# Minibinder design against a DUF4158 domain-containing protein

The target was a DUF4158 domain-containing protein from Streptosporangiaceae.

Target sequence: MAVDYLSDEQVRRYGAFVADPTPEELEQFFFLDEQGLVEARKKRRKHNRLGWSVQWGTVRMLGTFLEDPIEVPWAVVDYVAEQLGIDDPSCIKQYAERSETQYEHTGEIRKLLTFREFAEAEE

Starting binder: SDLEQIARKRIEMNSYIKQMDNYEEGAEEDERLDDKIYTLVVQIKALADEAAKYAPKEIVDQLQEIFSALKKLVL

Predicted structure:
């Protein structure tokens, strides 16, 4: 409802980074816990591990997936890459060219978030 | 046929996978082979989706299992 009459520019800003995340936001959304590390490490290539993990944190912070999943602050990419042991985070540029992989990853992330919500709502 | 094309592309893809064993991750040829593998997986998906429109259920199930295994190469 809120987005029905927004301009294209307003829609882009609503679901995008407007500034670098604070250190608290990086720890809250982009720190890879046990689940995140297990899922990221299932990805065969460095660029896929990095891209998946950036998307994982992005959707948790922004509530939506980005149209270009690597259009994020460098601080985000660097913070995630360090946790994955990736020496050259510029490999994420290869992920940008892999739309089929990106699509599959969004599906995976949606399922993981749905399962996590059910587990946390347990009685 | 779509099934014949899928079989040929799988053979080609397996050749690239074997060649990758000769290179470290991130080497120029490793990256080229990885790109070729990604392209083939996308092409196989398109062929499998098309074949699924007319193939018997048993064939559709086999195509889905093949693609499920192939997705691991690009995820």
């Amino acid at each position: 409802m809120a987005v029905d009459y927004l301009s294209d520019e307003q829609v882009r800003r609503y679901g995008a980074f407007v500034a670098d995340p604070t250190p608290e936001e990086l720890e809250q959304f982009f720190f890879l816990d046990e689940q995140g590390l297990v899922e990221a490490r299932k990805k065969r290539r460095k660029h896929n591990r990095l891209g998946w993990s950036v998307q994982w944190g992005t959707v948790r912070m922004l509530g939506t997936f980005l149209e270009d999943p690597i259009e994020v602050p460098w601080a985000v990419v660097d913070y995630v890459a360090e946790q994955l042991g990736i020496d050259d985070p510029s490999c994420i540029k290869q992920y940008a060219e892999r739309s089929e992989t990106q699509y599959e990853h969004t599906g995976e992330i949606r399922k993981l978030l749905t399962f996590r919500e059910f587990a946390e709502a347990e009685e | 046929s779509d099934l014949e094309q899928i079989a040929r592309k799988r053979i080609e893809m397996n050749s690239y996978i074997k060649q990758m064993d000769n290179y470290e991750e991130g080497a120029e040829e490793d990256e080229r082979l990885d790109d070729k593998i990604y392209t083939l997986v996308v092409q196989i998906k398109a062929l499998a989706d098309e074949a699924a429109k007319y193939a018997p259920k048993e064939i559709v199930d086999q195509l889905q299992e093949i693609f499920s295994a192939l997705k691991k190469l690009v995820l």

All structures and binding outcomes described here were computed predictions, not measurements.

## Round 1: E31D/D34I

E31D/D34I made the modelled interaction far weaker, and the starting design remained the running best. On the binder's second helix, D34 had formed salt bridges with target R44, R45 and R98, while E31 only grazed target Q94. The variant had no reliable pose, plausibly because isoleucine cannot pair with arginines, although the two mutations were not separated.

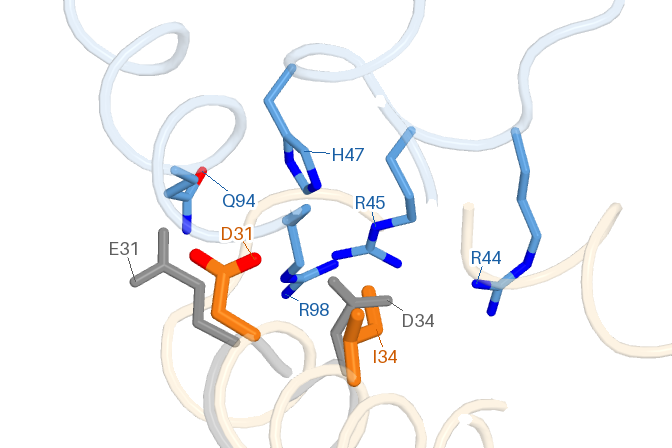
E31D/D34I laid onto the earlier pose, with old side chains gray, new ones orange and target R44, R45, H47, Q94 and R98 blue. Dashes in these pictures mark polar contacts in a single prediction; the text goes by what most predictions agree on, which may be fewer bonds.

## Round 2: E25D/D34N

Predicted affinity decreased sharply with E25D/D34N. Binder loop residue E25 had rested against target K46 and hydrogen-bonded to its backbone. Shortening it while neutralizing D34 left no dependable placement, suggesting that reach, charge or both mattered.

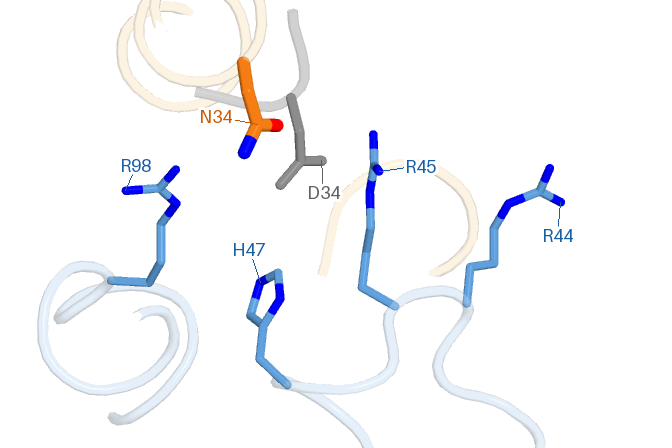
D34N beside target R44, R45, H47 and R98.

## Round 3: D34W/Y38Q

D34W/Y38Q underperformed badly in silico. Binder Y38, a helical turn beyond D34, had lain against target R98 and E100 and hydrogen-bonded to the backbone of S99 and E100. With that ring gone and a bulky, uncharged residue facing the arginines, the binder found no convincing position.

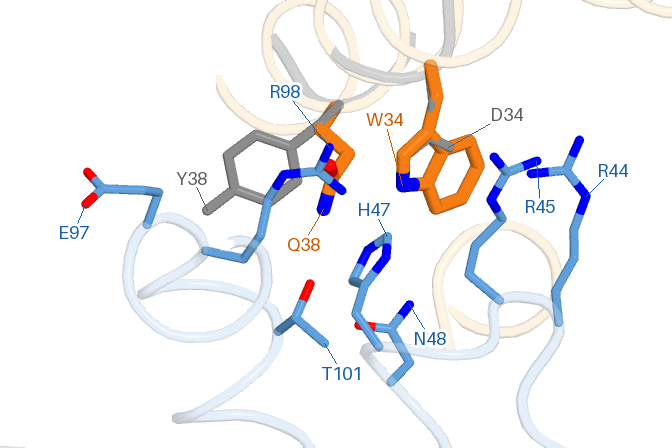
D34W/Y38Q laid onto the earlier pose, near target R44, R45, H47, N48, E97, R98 and T101.

## Round 4: L75P

L75P left predicted affinity essentially unchanged and was not kept. The binder's terminal leucine had touched target E104 and made backbone hydrogen bonds to R44 and N48. Proline kept the N48 bond and leaned on R44 and R45 instead. Binder M20 and D21 gained contacts with those arginines, perhaps offsetting the hydrogen bonds that binder V74 lost.

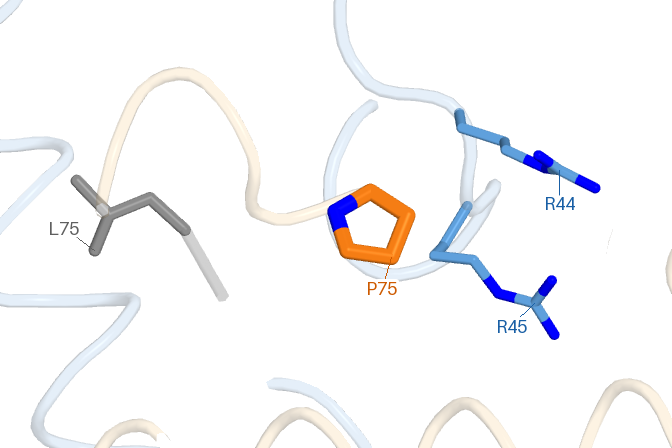
L75P near target R44 and R45, with the old binder laid onto the new pose.

## Round 5: D34W/L75D

With D34W/L75D, the modelled interaction became much weaker. No trustworthy pose emerged, as in every earlier variant lacking binder D34. Losing its salt bridges was the likely cause, though the new acid at the terminus may have contributed.

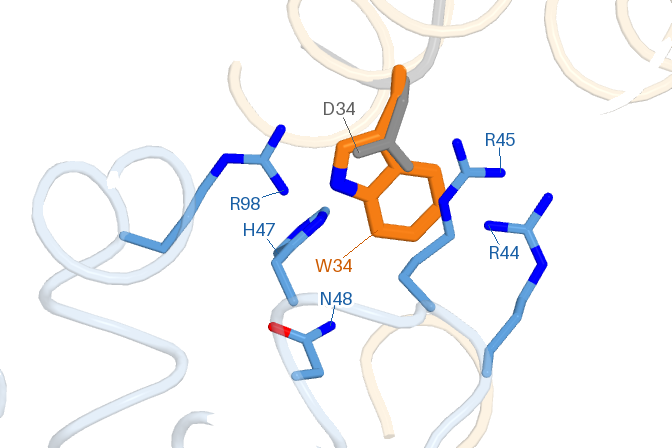
D34W laid onto the earlier pose, near target R44, R45, H47, N48 and R98.

## Round 6: F67L/L75M

F67L/L75M increased predicted affinity and became the running best. On the binder's third helix, F67 had only brushed target E100, and leucine made no consistent contact. M75 gave up leucine's bonds to target R44 and N48, settling against E104, H105 and E108 with a backbone hydrogen bond to H105. Flexible methionine may have fitted this helical surface better, but neither mutation was tested alone.

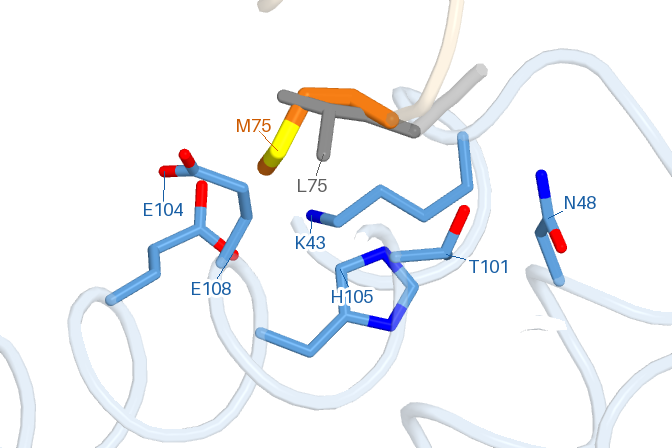
L75M among target K43, N48, T101, E104, H105 and E108.

## Round 7: M75D

The modelled interaction held about level with M75D, so methionine stayed. Aspartate touched target K43 and hydrogen-bonded to R44, R45, N48 and H105, but sat near the like-charged E108. The new polar contacts may have balanced that repulsion and the loss of methionine's packing.

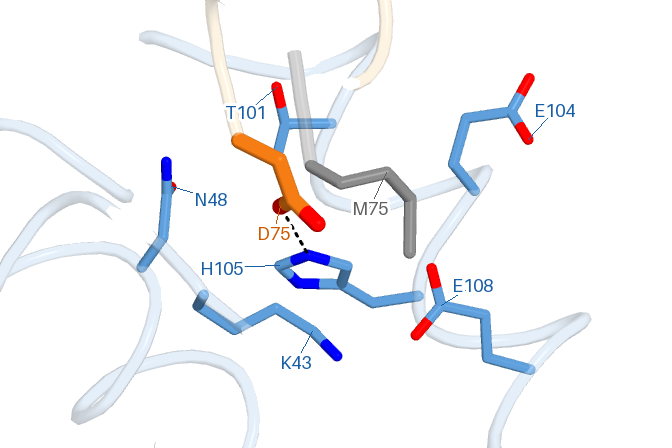
M75D with target K43, N48, T101, E104, H105 and E108.

## Round 8: E25D

E25D underperformed the running best in silico. Binder E25 had lain against target R45, hydrogen-bonded to the K46 backbone and formed a salt bridge with R49. Aspartate managed only a salt bridge with R45. Since the charge was the same, glutamate's extra reach probably mattered.

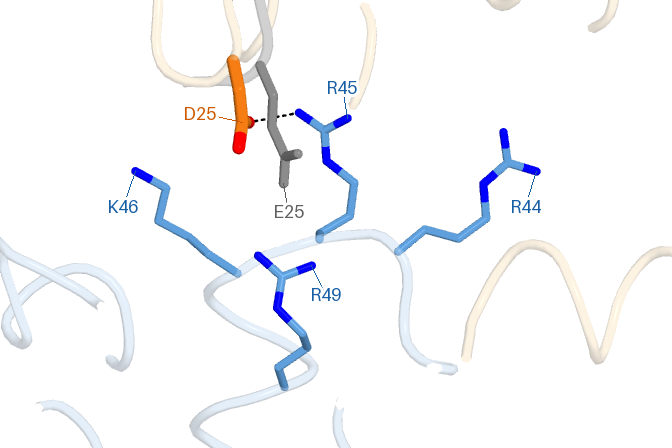
E25D beside target R44, R45, K46 and R49.

## Round 9: V74A

V74A made little difference to predicted affinity and was set aside. Near the binder's terminus, valine had contacted target T101 through packing and a backbone hydrogen bond, whereas alanine merely skimmed N48. Small gains elsewhere, including a hydrogen bond from binder D34 to target H47, may have compensated.

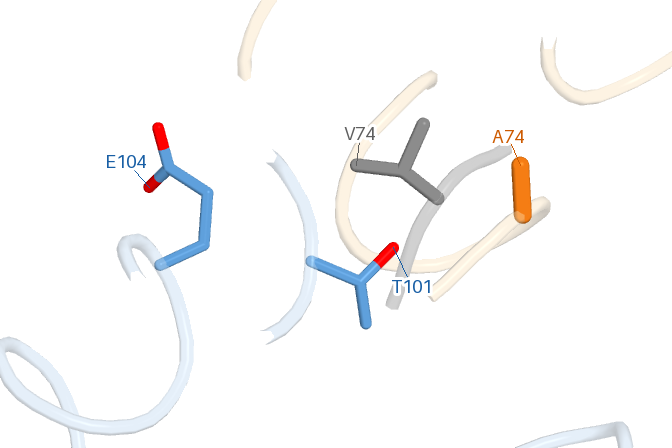
V74A near target T101 and E104.

## Round 10: D35Q/L67F

Predicted affinity increased greatly with D35Q/L67F, the new running best. On the binder's second helix, Q35 replaced a salt bridge to target R98 with a hydrogen bond, while the restored F67 packed against target E104. Binder E25 also switched its salt bridge from target R49 to R45. A neutral amide may have eased charge crowding beside binder D34, and the ring offered more surface than leucine, but their shares could not be separated.

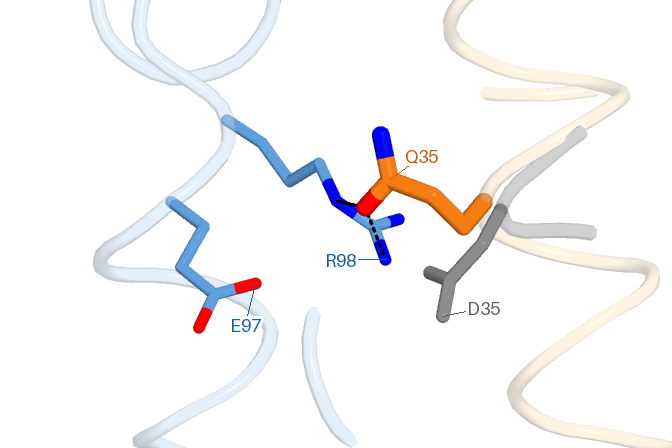
D35Q next to target E97 and R98.

## Round 11: E25A

The modelled interaction weakened with E25A. Glutamate had packed along target R45 and K46, pairing with the charge of the first and the backbone of the second. Alanine, short and uncharged, held none of these contacts.

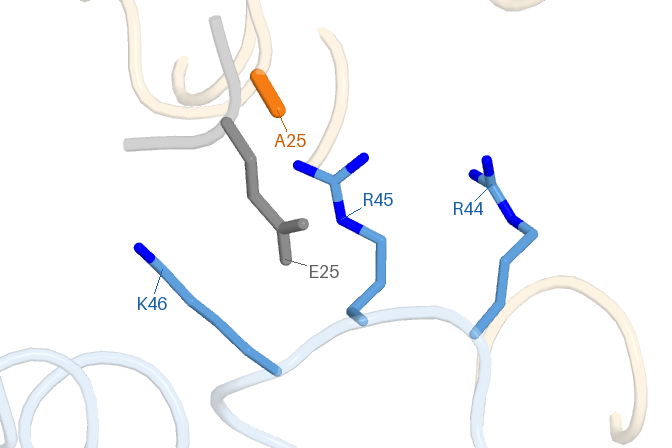
E25A with target R44, R45 and K46.

## Round 12: M20Q/Y38N

M20Q/Y38N brought a large decrease in predicted affinity. On the binder's first helix, M20 had been at the fringe of target R44 and R45, and glutamine added a hydrogen bond to R44. Binder N38, however, kept only the packing on target R98, and binder Q35 lost its bond to that arginine. Asparagine was probably too short to replace tyrosine, although M20Q may have shared the blame.

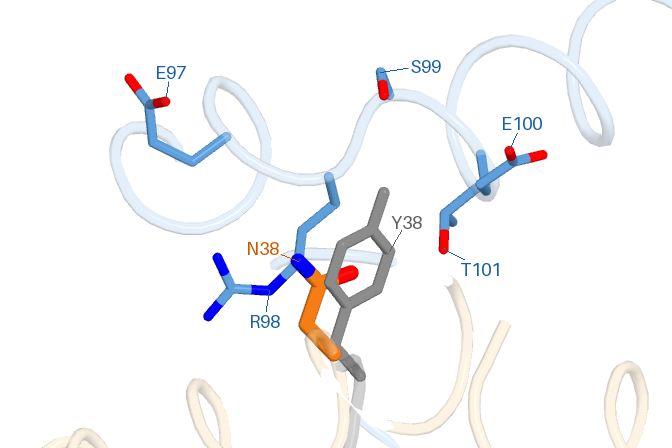
Y38N facing target E97, R98, S99, E100 and T101.

## Round 13: D30E

D30E underperformed in silico. Both acids at this position on the binder's second helix formed a salt bridge with target R45, so the contacts did not explain the decline.

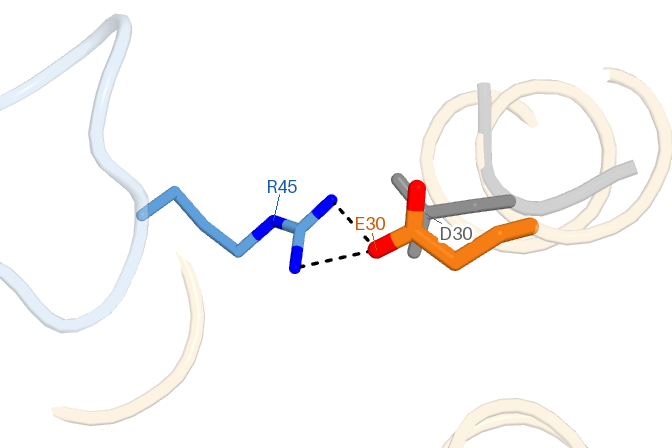
D30E beside target R45.

## Round 14: D34H/M75H

The modelled interaction grew far weaker with D34H/M75H. In the running best, D34 bridged target R45 and R98 and hydrogen-bonded to H47, while M75 lay across target E100, T101 and E104. The double histidine variant could not be placed reliably, again consistent with a need for negative charge at binder position 34.

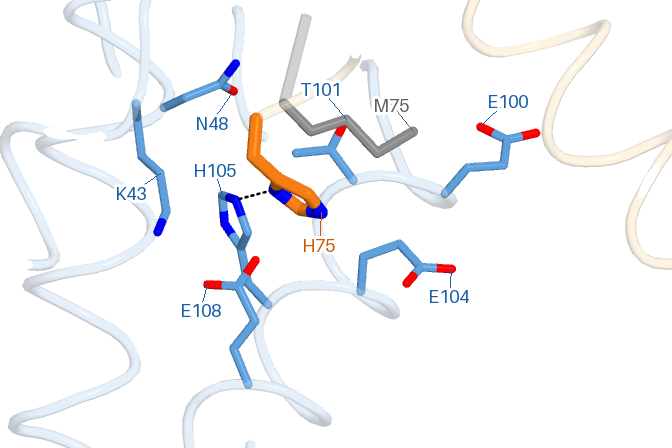
M75H among target K43, N48, E100, T101, E104, H105 and E108.

## Round 15: I17Y/M20E

I17Y/M20E decreased predicted affinity steeply. Both first-helix positions gained contacts: Y17 packed against target R44, and E20 formed salt bridges with R44 and R45. Yet binder E25 lost its hold on target R45, and binder D34 its bond to H47. The new acid may have competed for an arginine that was already well paired.

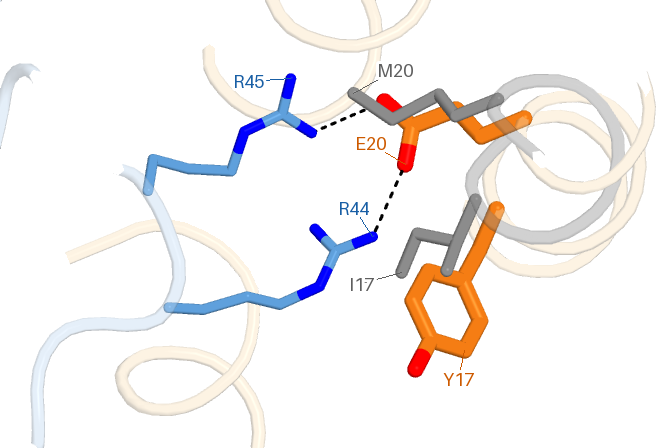
I17Y/M20E next to target R44 and R45.

## Round 16: D34E

Predicted affinity decreased with D34E. Glutamate kept the salt bridge to target R98, but only packed against R45 and no longer bonded to H47. Binder E25 also lost contacts with target R45 and K46. Unlike the uncharged replacements, all made alongside other mutations, this variant retained a pose, suggesting that charge anchored the site while aspartate's length tuned the fit.

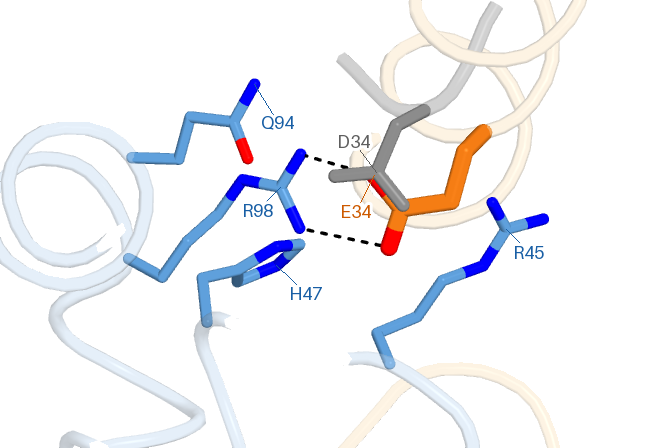
D34E with target R45, H47, Q94 and R98.

## Round 17: E25K/D30E

E25K/D30E underperformed the running best in silico. Binder E30 preserved the salt bridge to target R45, but K25 made no lasting contact, as might be expected of a positive side chain facing target R45 and K46. D30E had already been unfavorable alone, so the cost of the charge reversal was unclear.

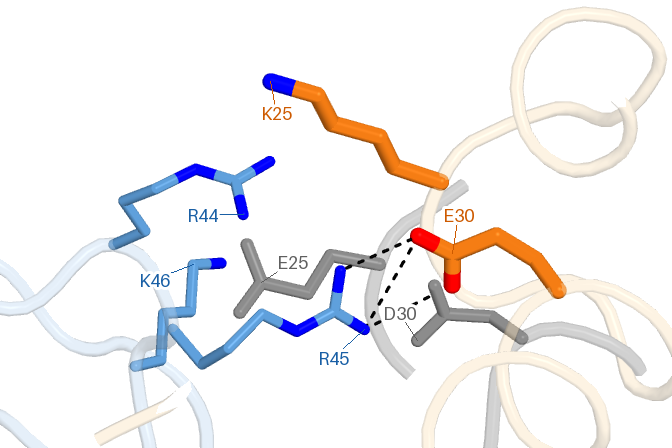
E25K/D30E near target R44, R45 and K46.

## Round 18: M20L/M75L

M20L/M75L weakened the modelled interaction considerably. Binder L20 only grazed target R45, while L75 kept just the packing on target E104, losing E100, T101 and the hydrogen bond to H105. Binder E25 also shifted from target R45 to R49. Branched leucine may have fitted less well than methionine at either position or both.

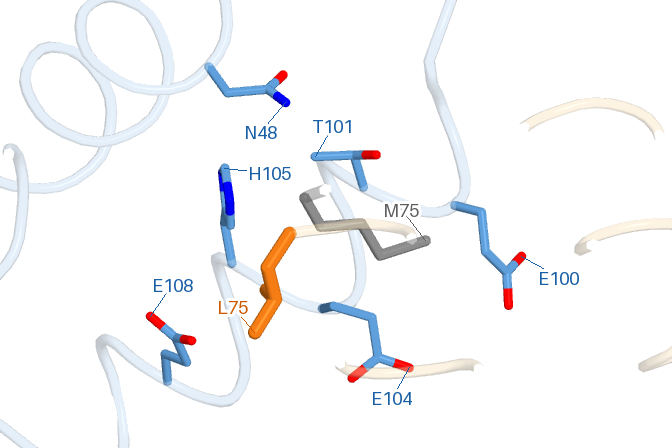
M75L among target N48, E100, T101, E104, H105 and E108.

## Round 19: I37A

I37A outperformed the running best in silico and replaced it. Neither isoleucine nor alanine at this second-helix position consistently touched the target, but binder I17 and M20 now packed against target R44 and R45, respectively. The effect was presumably indirect, with the smaller side chain perhaps letting the first helix settle closer.

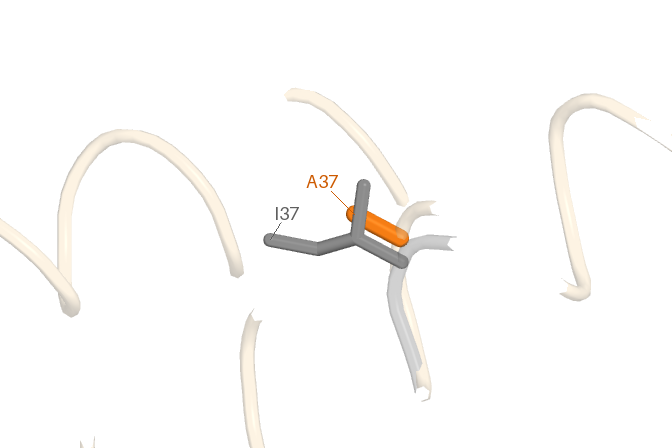
I37A, with no target residue close enough to be drawn.

## Final design

The best design overall carried D35Q/I37A/L75M, with F67 back in place. It far outperformed the start in silico and had a confidently predicted interface.

Final binder: SDLEQIARKRIEMNSYIKQMDNYEEGAEEDERLDQKAYTLVVQIKALADEAAKYAPKEIVDQLQEIFSALKKLVM

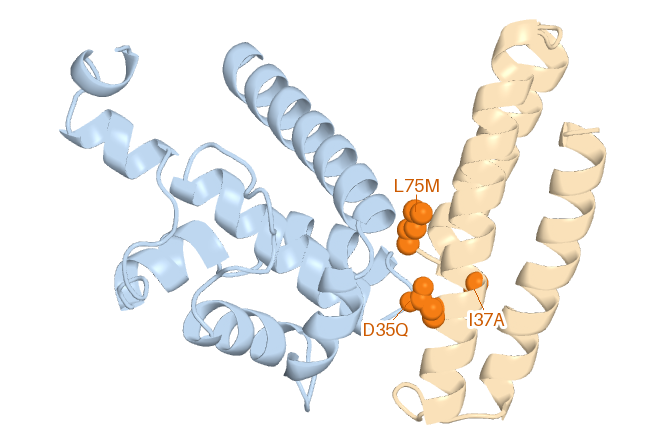
The final complex, with the target pale blue, the binder pale orange and side chains that differ from the start as orange spheres.

## What the predictions favored

At the target's basic patch around R44, R45, K46 and R98, the predictions favored acids of particular lengths: aspartate at binder positions 30 and 34, and glutamate at 25. Binder D34 appeared the most sensitive, since every variant without an acid there lost its pose. Beside it, the favored design used neutral Q35 against target R98 and the long aromatic Y38 to span target R98 to E100.

Along the target helix bearing E100, T101 and E104, the models favored packing by binder F67 and M75, with binder K71 forming a salt bridge to E104. The terminus was more tolerant, accepting proline or aspartate in earlier designs. A small residue at binder position 37 was preferred, with binder I17 and M20 resting on the target's arginines.

The predictions argued against resizing or removing the three key acids. Variants that replaced binder Y38 or M20 also fared poorly, though always with a second mutation present. Extra salt bridges were no guarantee of higher predicted affinity when existing contacts were lost along the way.